# Designing a minibinder against Helicobacter ThiS

The target is the thiamine biosynthesis protein ThiS from Helicobacter.

Target sequence: MHNETLEKIQILLNGQVYETYSCTITELLGELKINKNIALARNSRVVHAKEWDSVKLEKDDEIEILHFVGGG

Starting binder: SSVRILDLSNHENWTKSQWNQFKEKFEKNPRLVAKMFLQVGSKEAIEILARLVQKLGLSEEAREEVREVLRRYREENPDEEFVDFLLEQIQ

Structure prediction before any mutation:
Amino acid sequence: MHNETLEKIQILLNGQVYETYSCTITELLGELKINKNIALARNSRVVHAKEWDSVKLEKDDEIEILHFVGGG
Amino acid sequence: SSVRILDLSNHENWTKSQWNQFKEKFEKNPRLVAKMFLQVGSKEAIEILARLVQKLGLSEEAREEVREVLRRYREENPDEEFVDFLLEQIQ
């Protein structure tokens, strides 16, 4: 049995230090329990939804999320 | 620990702390915030952007950066005439 170690990383999420084991933007959004009506930027660049599965989070990434909860 | 994600469609009910937090974020990088609203792209989202620019007391520099982003967007999207009205509101 090999040891698999997932390293949590520290990112800046909407101005707050946030630690996560997520590797991709899609995983982060799942962890946050949001899946639609959002815009996301990484390191001051908009990341479109088509790229969320492939963009890998790195230590110290600055992530900004805008969320619109419909009907609210 | 959990992170609080602000509901932008419900901004009228934000606390003073939430308004200040969002204002600081907006002032740090106004172009990015405006482009993020445009990524959502609905008329509702862009109308909320204009209202926030009017209500937050942003610096003139930040307001001009938002106007520049909206002008470029309008030039690239000739069918979206509602943007002209919003630009007039934030002049």
């Amino acid at each position: 049995m090999h040891n698999e170690t997932l390293e949590k990383i520290q990112i800046l999420l909407n101005g707050q230090v946030y630690e996560t084991y997520s590797c991709t933007i899609t995983e982060l959004l799942g962890e946050l329990k949001i899946n639609k009506n959002i815009a996301l930027a990484r390191n001051s660049r908009v990341v479109h939804a088509k790229e969320w599965d492939s963009v890998k989070l790195e230590k110290d990434d600055e992530i900004e999320i805008l969320h619109f909860v419909g009907g609210g | 620990s959990s992170v609080r994600i602000l509901d932008l469609s419900n901004h009228e009910n934000w606390t003073k702390s939430q308004w200040n937090q969002f204002k600081e974020k907006f002032e740090k990088n106004p172009r990015l915030v405006a482009k993020m609203f445009l990524q959502v792209g609905s008329k509702e989202a862009i109308e909320i952007l204009a209202r926030l620019v009017q209500k937050l007391g942003l610096s003139e520099e930040a307001r001009e950066e938002v106007r520049e982003v909206l002008r470029r967007y309008r030039e690239e999207n000739p069918d979206e005439e509602f943007v002209d009205f919003l630009l007039e509101q934030i002049q």

All structures and binding outcomes here are computed predictions, not measurements.

## Trial 1: Asn29Ser, Met36Phe and Gln39Phe

Q: Would ordering Asn29Ser, Met36Phe and Gln39Phe together give me a better binder?

A: No, a far worse one is predicted, with no reliable placement on the target. Beforehand, binder Met36, in helix 2, rests against target Ala39, Leu40, Ala41, Glu64, Ile65 and Leu66. Binder Gln39 hydrogen-bonds to the backbone of target Leu40 and Val47, while loop residue Asn29 grazes target Ser44. A rigid ring may fit poorly where flexible methionine sits, but the three effects cannot be separated.

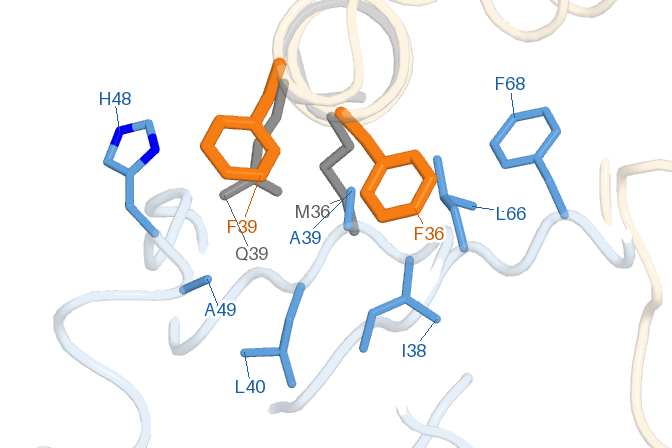
Met36Phe and Gln39Phe laid onto the earlier pose near target Leu40 and Leu66, with old side chains gray, new ones orange and target residues blue. Here and below, any dashes link polar atoms that lie close in one sampled model; only those that persist from model to model count as bonds in the text.

## Trial 2: Gln39Glu

Q: Does Gln39Glu favour binding or disfavour it?

A: It favours it, in the prediction. Binder position 39 stays against target Ala39 and Val46, but trades its hydrogen bonds to the target backbone for packing and a hydrogen bond with target His48. A carboxylate is a good partner for histidine, and engaging His48 probably explains the gain. This becomes the running best.

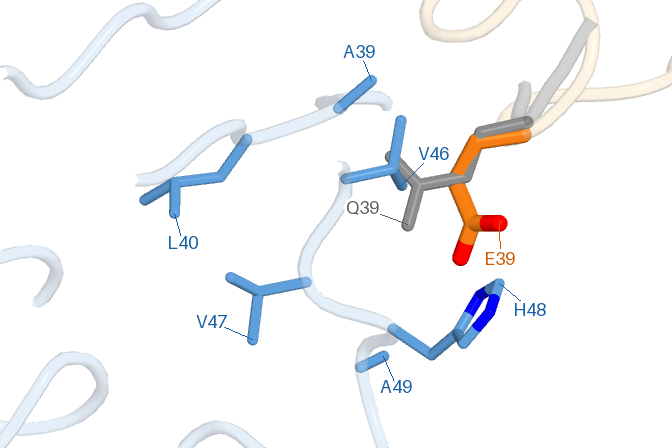
Gln39Glu beside target Ala39, Val46 and His48.

## Trial 3: Ser42Thr

Q: If the Ser42Thr variant were made, would it lose grip on the target?

A: No, its predicted grip stays about the same. Neither side chain at this binder loop position makes lasting contact with the target, so the extra methyl group seems to have little to do. The running best stands.

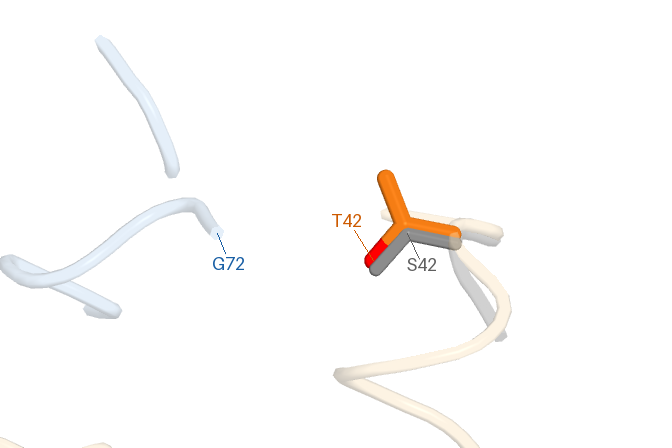
Ser42Thr with target Gly72.

## Trial 4: Val3Ile and Phe37Glu

Q: Is the Val3Ile, Phe37Glu variant worse at binding than the running best?

A: Yes, it is predicted to be far worse. Binder Val3 lies against target Leu13 and Tyr18, whereas Ile3 makes no lasting contact. In helix 2, Phe37 covers target Leu66 and Phe68, but Glu37 reaches only Phe68. Putting a charge against this greasy surface is probably costly, though neither mutation is tested alone. A new hydrogen bond from binder Arg4 to target Gln16 does not compensate.

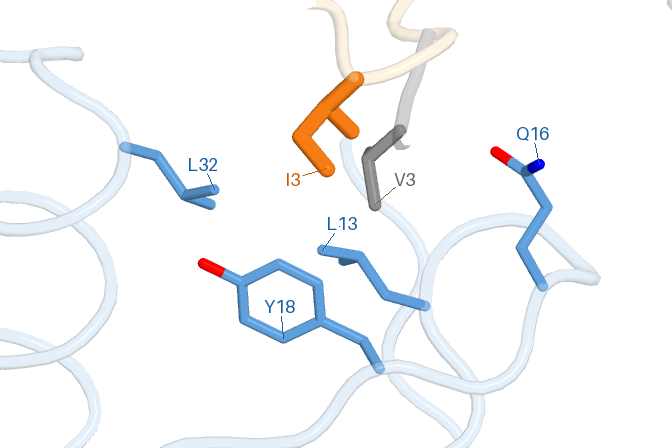
Val3Ile near target Leu13, Gln16 and Tyr18.

## Trial 5: Asp7Met

Q: Is binding enhanced by Asp7Met?

A: No, predicted binding is essentially unaltered. In the binder's N-terminal loop, Asp7 touches target Val69 and hydrogen-bonds to its backbone. Met7 gives up that bond but packs against both His67 and Val69, apparently an even trade. It is not kept.

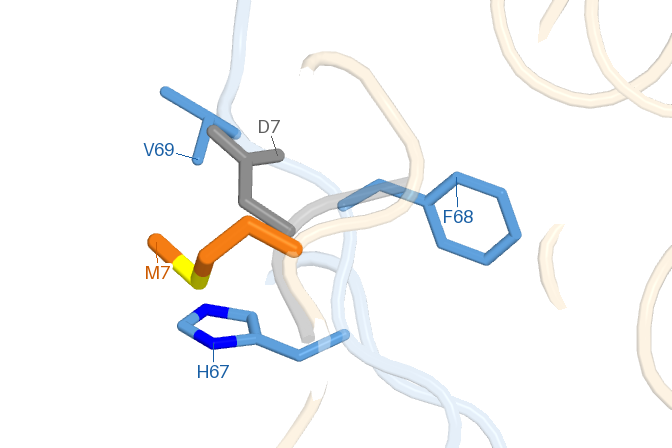
Asp7Met beside target His67 and Val69.

## Trial 6: Leu32Val and Glu44Met

Q: Would ordering Leu32Val with Glu44Met give me a better binder?

A: No, the prediction is an equivalent one. In helix 2, binder Leu32 touches target Ala41, Ser44 and Arg45, and the shorter valine retains only Ser44. In helix 3, Glu44 skims target Gly70 and Gly71, while Met44 settles against Phe68 and Gly70. The loss and gain may cancel, and neither mutation is kept.

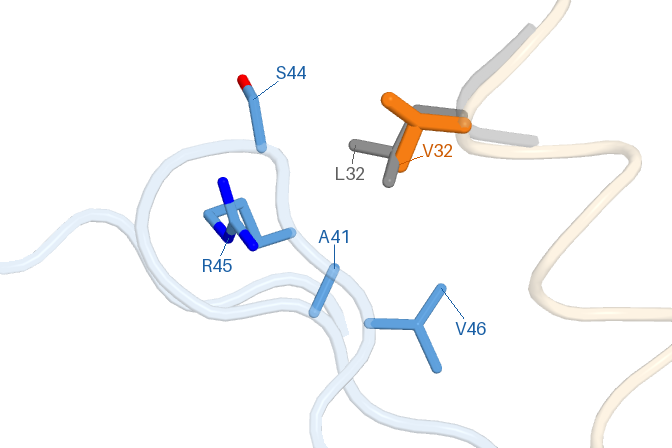
Leu32Val near target Ala41, Ser44 and Arg45.

## Trial 7: Lys25Arg, Leu32Tyr and Glu39Gln

Q: Do Lys25Arg, Leu32Tyr and Glu39Gln together favour binding or disfavour it?

A: They strongly disfavour predicted binding, leaving no trustworthy pose. In the running best, binder Lys25 in helix 1 forms a salt bridge with target Glu64, Leu32 sits against target Ala41, Ser44 and Arg45, and Glu39 bonds to target His48. Restoring Gln39 undoes an earlier gain, yet the starting design docks with it. Crowding by Tyr32 is therefore a plausible, unproven contributor.

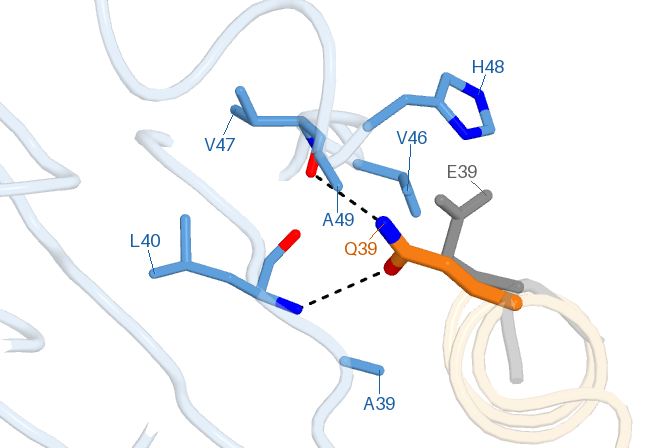
Glu39Gln near target Val46, Val47 and His48.

## Trial 8: Ser1Val and Leu6Glu

Q: Would a variant with Ser1Val and Leu6Glu lose grip on the target?

A: No, the modelled grip holds about steady. Binder position 1 has no stable target contact either way. Further along the loop, Leu6 brushes target His67, while Glu6 hydrogen-bonds to target Asn14. Binder Arg4 also gains a backbone hydrogen bond with target Gln16. Such bonds may be worth little when water offers similar partners. The running best is unchanged.

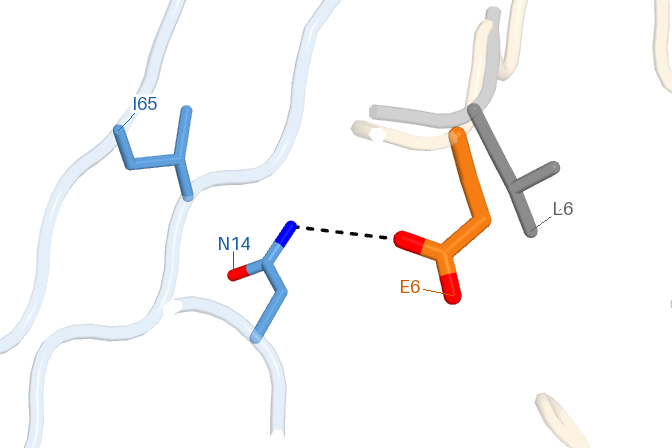
Leu6Glu with target Asn14 and Ile65.

## Trial 9: Leu8Ser, Ser9Pro and Phe22Trp

Q: Is the Leu8Ser, Ser9Pro, Phe22Trp variant worse at binding than the running best?

A: No, it is predicted to be equivalent. Binder Leu8 packs against target Leu66 and Phe68 and pairs its backbone with His67, whereas Ser8 merely grazes Val69. Pro9 loses serine's faint contacts, binder Asp7 releases target Val69, and binder Val3 leaves target Tyr18.

In return, Trp22 in helix 1 presses on target Leu66, which Phe22 only skims, and binder Val40 reaches target Asn37. These gains may offset the losses, but the contacts do not fully explain the tie. Nothing is carried forward.

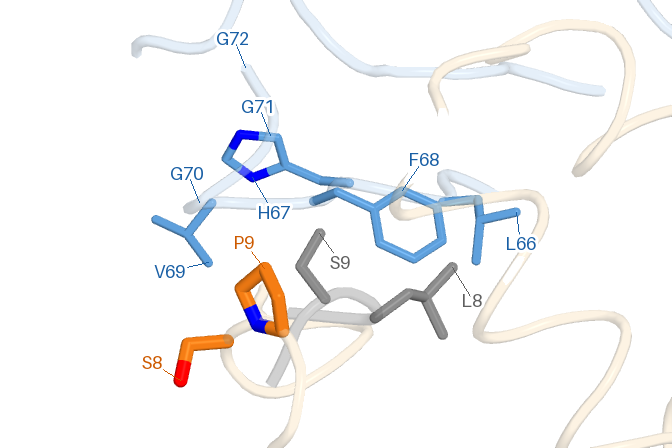
Leu8Ser and Ser9Pro along target Leu66 to Gly72.

## Trial 10: Met36Asp

Q: Is binding enhanced by Met36Asp?

A: No, predicted binding is greatly diminished, and no dependable pose emerges. Binder Met36 nestles among target Ala39, Leu40, Ala41, Glu64 and Leu66. Aspartate likely leaves this mostly nonpolar space underfilled while bringing a negative charge near Glu64. This mutation comes alone, so it shows directly how sensitive the position is.

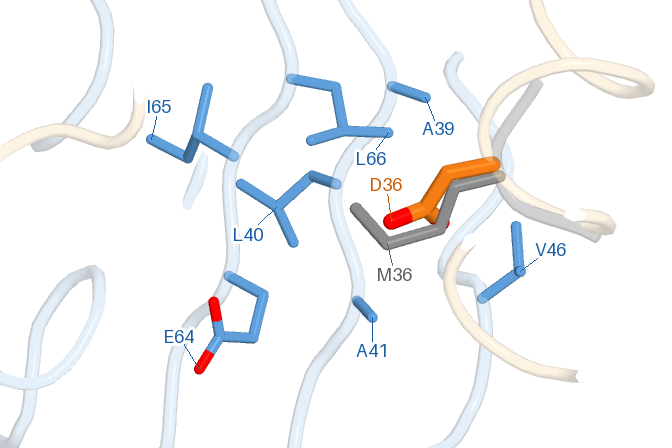
Met36Asp laid onto the earlier pose among target Ala39, Leu40, Ala41, Glu64 and Leu66.

## Trial 11: Ser2Ala, Asp7Glu and Phe37Leu

Q: Would ordering Ser2Ala, Asp7Glu and Phe37Leu together give me a better binder?

A: No, a worse one is expected. Binder Ala2 loses serine's glancing contact with target Gln16. Glu7 lacks aspartate's bond to the target Val69 backbone and, unlike Met7 earlier, offers little packing in exchange. Leu37 still meets target Leu66 and Phe68, though with a smaller side chain, and binder Leu32 slips off target Arg45. Several modest losses may add up.

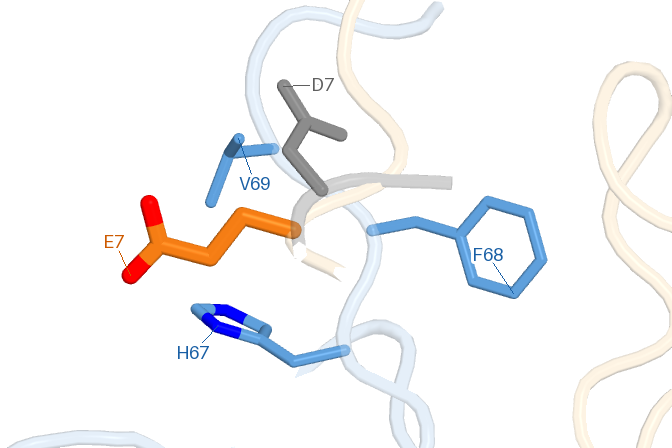
Asp7Glu beside target His67, Phe68 and Val69.

## Trial 12: Arg4Pro, Lys25Arg and Glu39Tyr

Q: Do Arg4Pro, Lys25Arg and Glu39Tyr together favour binding or disfavour it?

A: They favour it, as computed. Binder Arg25 keeps the salt bridge to target Glu64 and adds hydrogen bonds to Asn14 and the Ile65 backbone, as arginine's broad, branched tip allows. Binder Tyr39 still lies against target Ala39, Val46 and His48, but its hydrogen bond now goes to the Ala49 backbone instead of His48.

Pro4 drops arginine's faint contacts with target Asn14 and Gln16. Elsewhere, binder Phe22 gains packing on target Leu66, and binder Asn29 bonds to target Ser44. The credit cannot be divided, and all three mutations enter the running best.

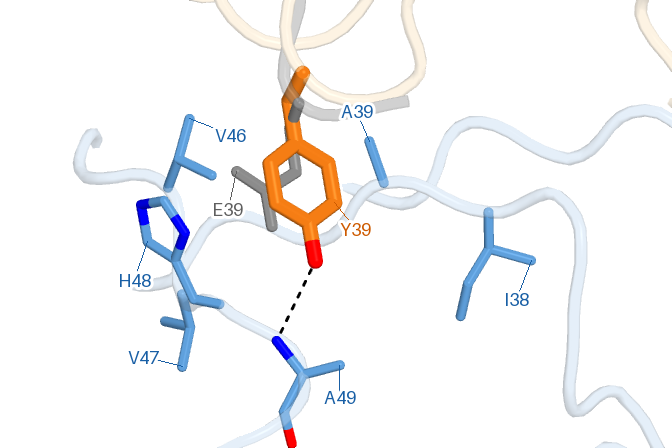
Glu39Tyr beside target Val46, His48 and Ala49.

## Trial 13: Val3Asn and Val33Phe

Q: Would a variant with Val3Asn and Val33Phe lose grip on the target?

A: No, its grip is predicted to tighten. In helix 2, binder Val33 scarcely reaches target Leu66, while the larger Phe33 packs against both Leu66 and Glu64. Asn3 loses valine's light touch on target Leu32, but neighbouring Pro4 now rests on target Leu13 and Tyr18 and makes a backbone hydrogen bond with Asn14.

Binder Arg25 gives up its two bonds gained in the previous trial, so better packing at either site may be responsible. Both mutations join the running best.

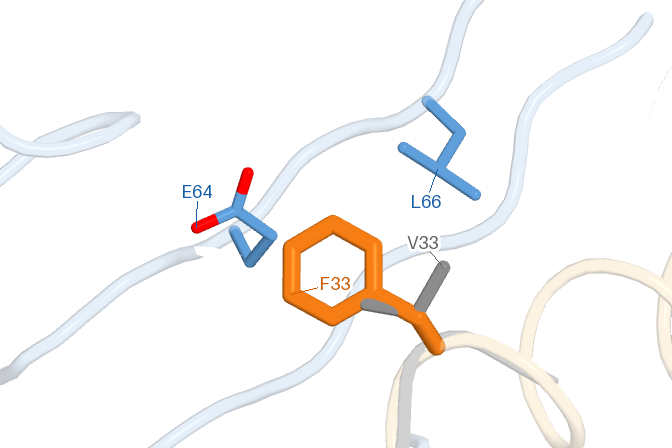
Val33Phe against target Glu64 and Leu66.

## Trial 14: Ile5Val

Q: Is the Ile5Val variant worse at binding than the running best?

A: No, the two are predicted to be equivalent. Binder loop residue Ile5 touches target Leu13, Leu32, Ile65 and His67. Valine, one carbon smaller, retains Leu13 and Ile65, which seems sufficient. Ile5 stays.

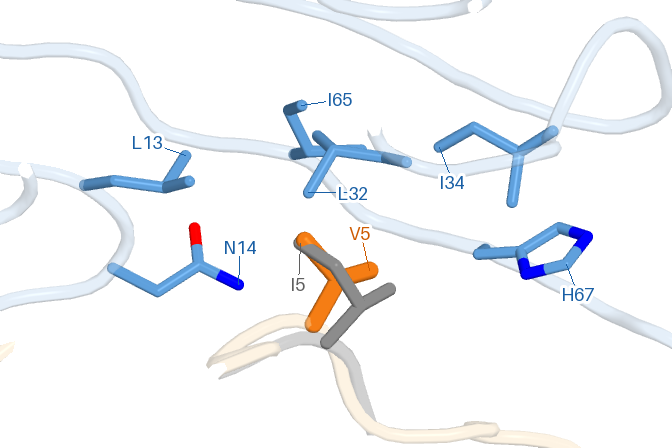
Ile5Val among target Leu13, Leu32, Ile65 and His67.

## Trial 15: Ser9Asn

Q: Is binding enhanced by Ser9Asn?

A: No, computed binding hardly changes. Binder Ser9 hydrogen-bonds to the backbone of target Gly70, while Asn9 bonds to that of Val69 and touches Phe68. One small polar residue appears to serve as well as the other, and Ser9 remains.

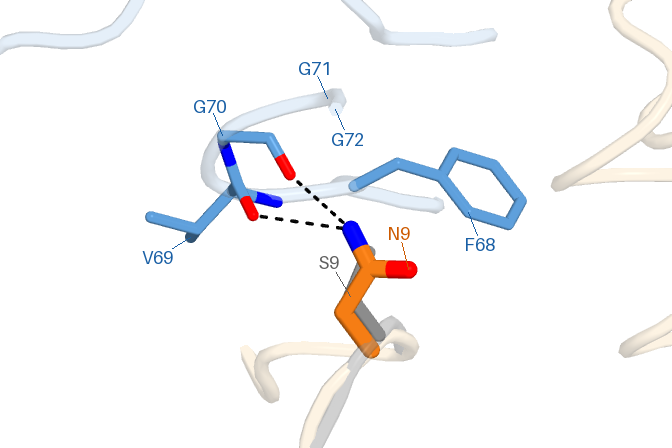
Ser9Asn near target Phe68, Val69 and Gly70.

## Trial 16: Leu8Met

Q: Would ordering Leu8Met give me a better binder?

A: No, a comparable one is predicted. Both binder side chains pack against target Leu66, His67 and Phe68, and the backbone pairing with His67 survives. Their similar size and greasiness probably make them interchangeable. Leu8 stays.

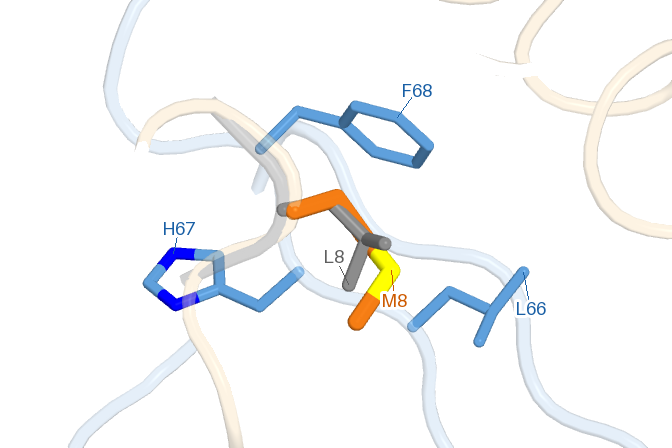
Leu8Met against target Leu66, His67 and Phe68.

## Trial 17: Ile5Val and Leu8Met

Q: Do Ile5Val and Leu8Met together favour binding or disfavour it?

A: Neither, the prediction suggests. Binder Val5 again lets go of target Leu32 and His67, while Met8 preserves leucine's contacts. Two individually neutral mutations remain neutral together, and the running best stands.

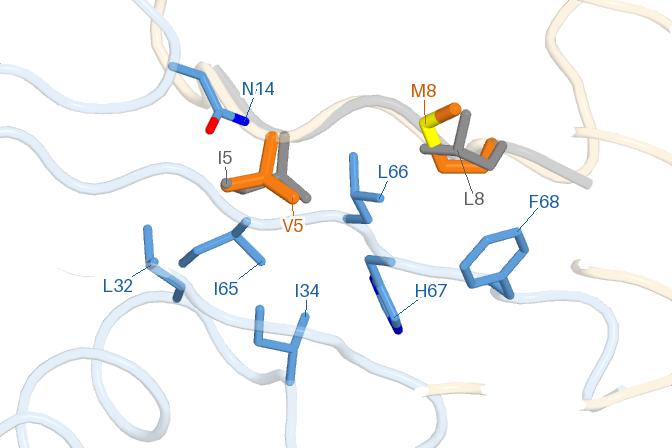
Ile5Val and Leu8Met near target Leu32 and Ile65 to Phe68.

## The overall best design

The best design comes from trial 13. It carries Val3Asn, Arg4Pro, Lys25Arg, Val33Phe and Gln39Tyr relative to the start, and is predicted to bind far better, with a confidently modelled interface.

Final binder: SSNPILDLSNHENWTKSQWNQFKERFEKNPRLFAKMFLYVGSKEAIEILARLVQKLGLSEEAREEVREVLRRYREENPDEEFVDFLLEQIQ

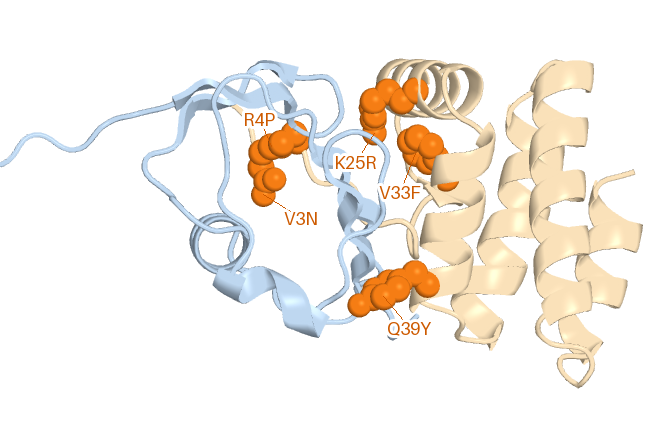
The final complex, with the target pale blue, the binder pale orange and side chains that differ from the start as orange spheres.

## What this target wants from a binder

The predictions favour nonpolar coverage of the target's strands, especially Ala39 to Ala41, Leu66 and Phe68. Binder helix 2 supplies much of it through Leu32, Phe33, Met36, Phe37 and Val40, helped by Phe22, Ala45 and Ile48. Methionine at 36 and phenylalanine at 37 are the safest choices, since every variant replacing either fares worse.

Around this core, they favour a positive side chain at binder position 25, facing target Glu64. Position 39 suits one that packs against target His48 and hydrogen-bonds there or nearby, as glutamate and tyrosine do.

The binder's N-terminal loop is more forgiving. Pro4 and Ile5 cover target Leu13, Leu8 pairs with target His67, and Asp7 and Ser9 bond to the backbone of the target's tail. Conservative swaps at 5, 8 and 9 change little.

Above all, the predictions argue against aspartate at binder position 36. Glutamate at 37 and aromatic rings at 32 or 36 also look risky, though each appears only alongside other mutations.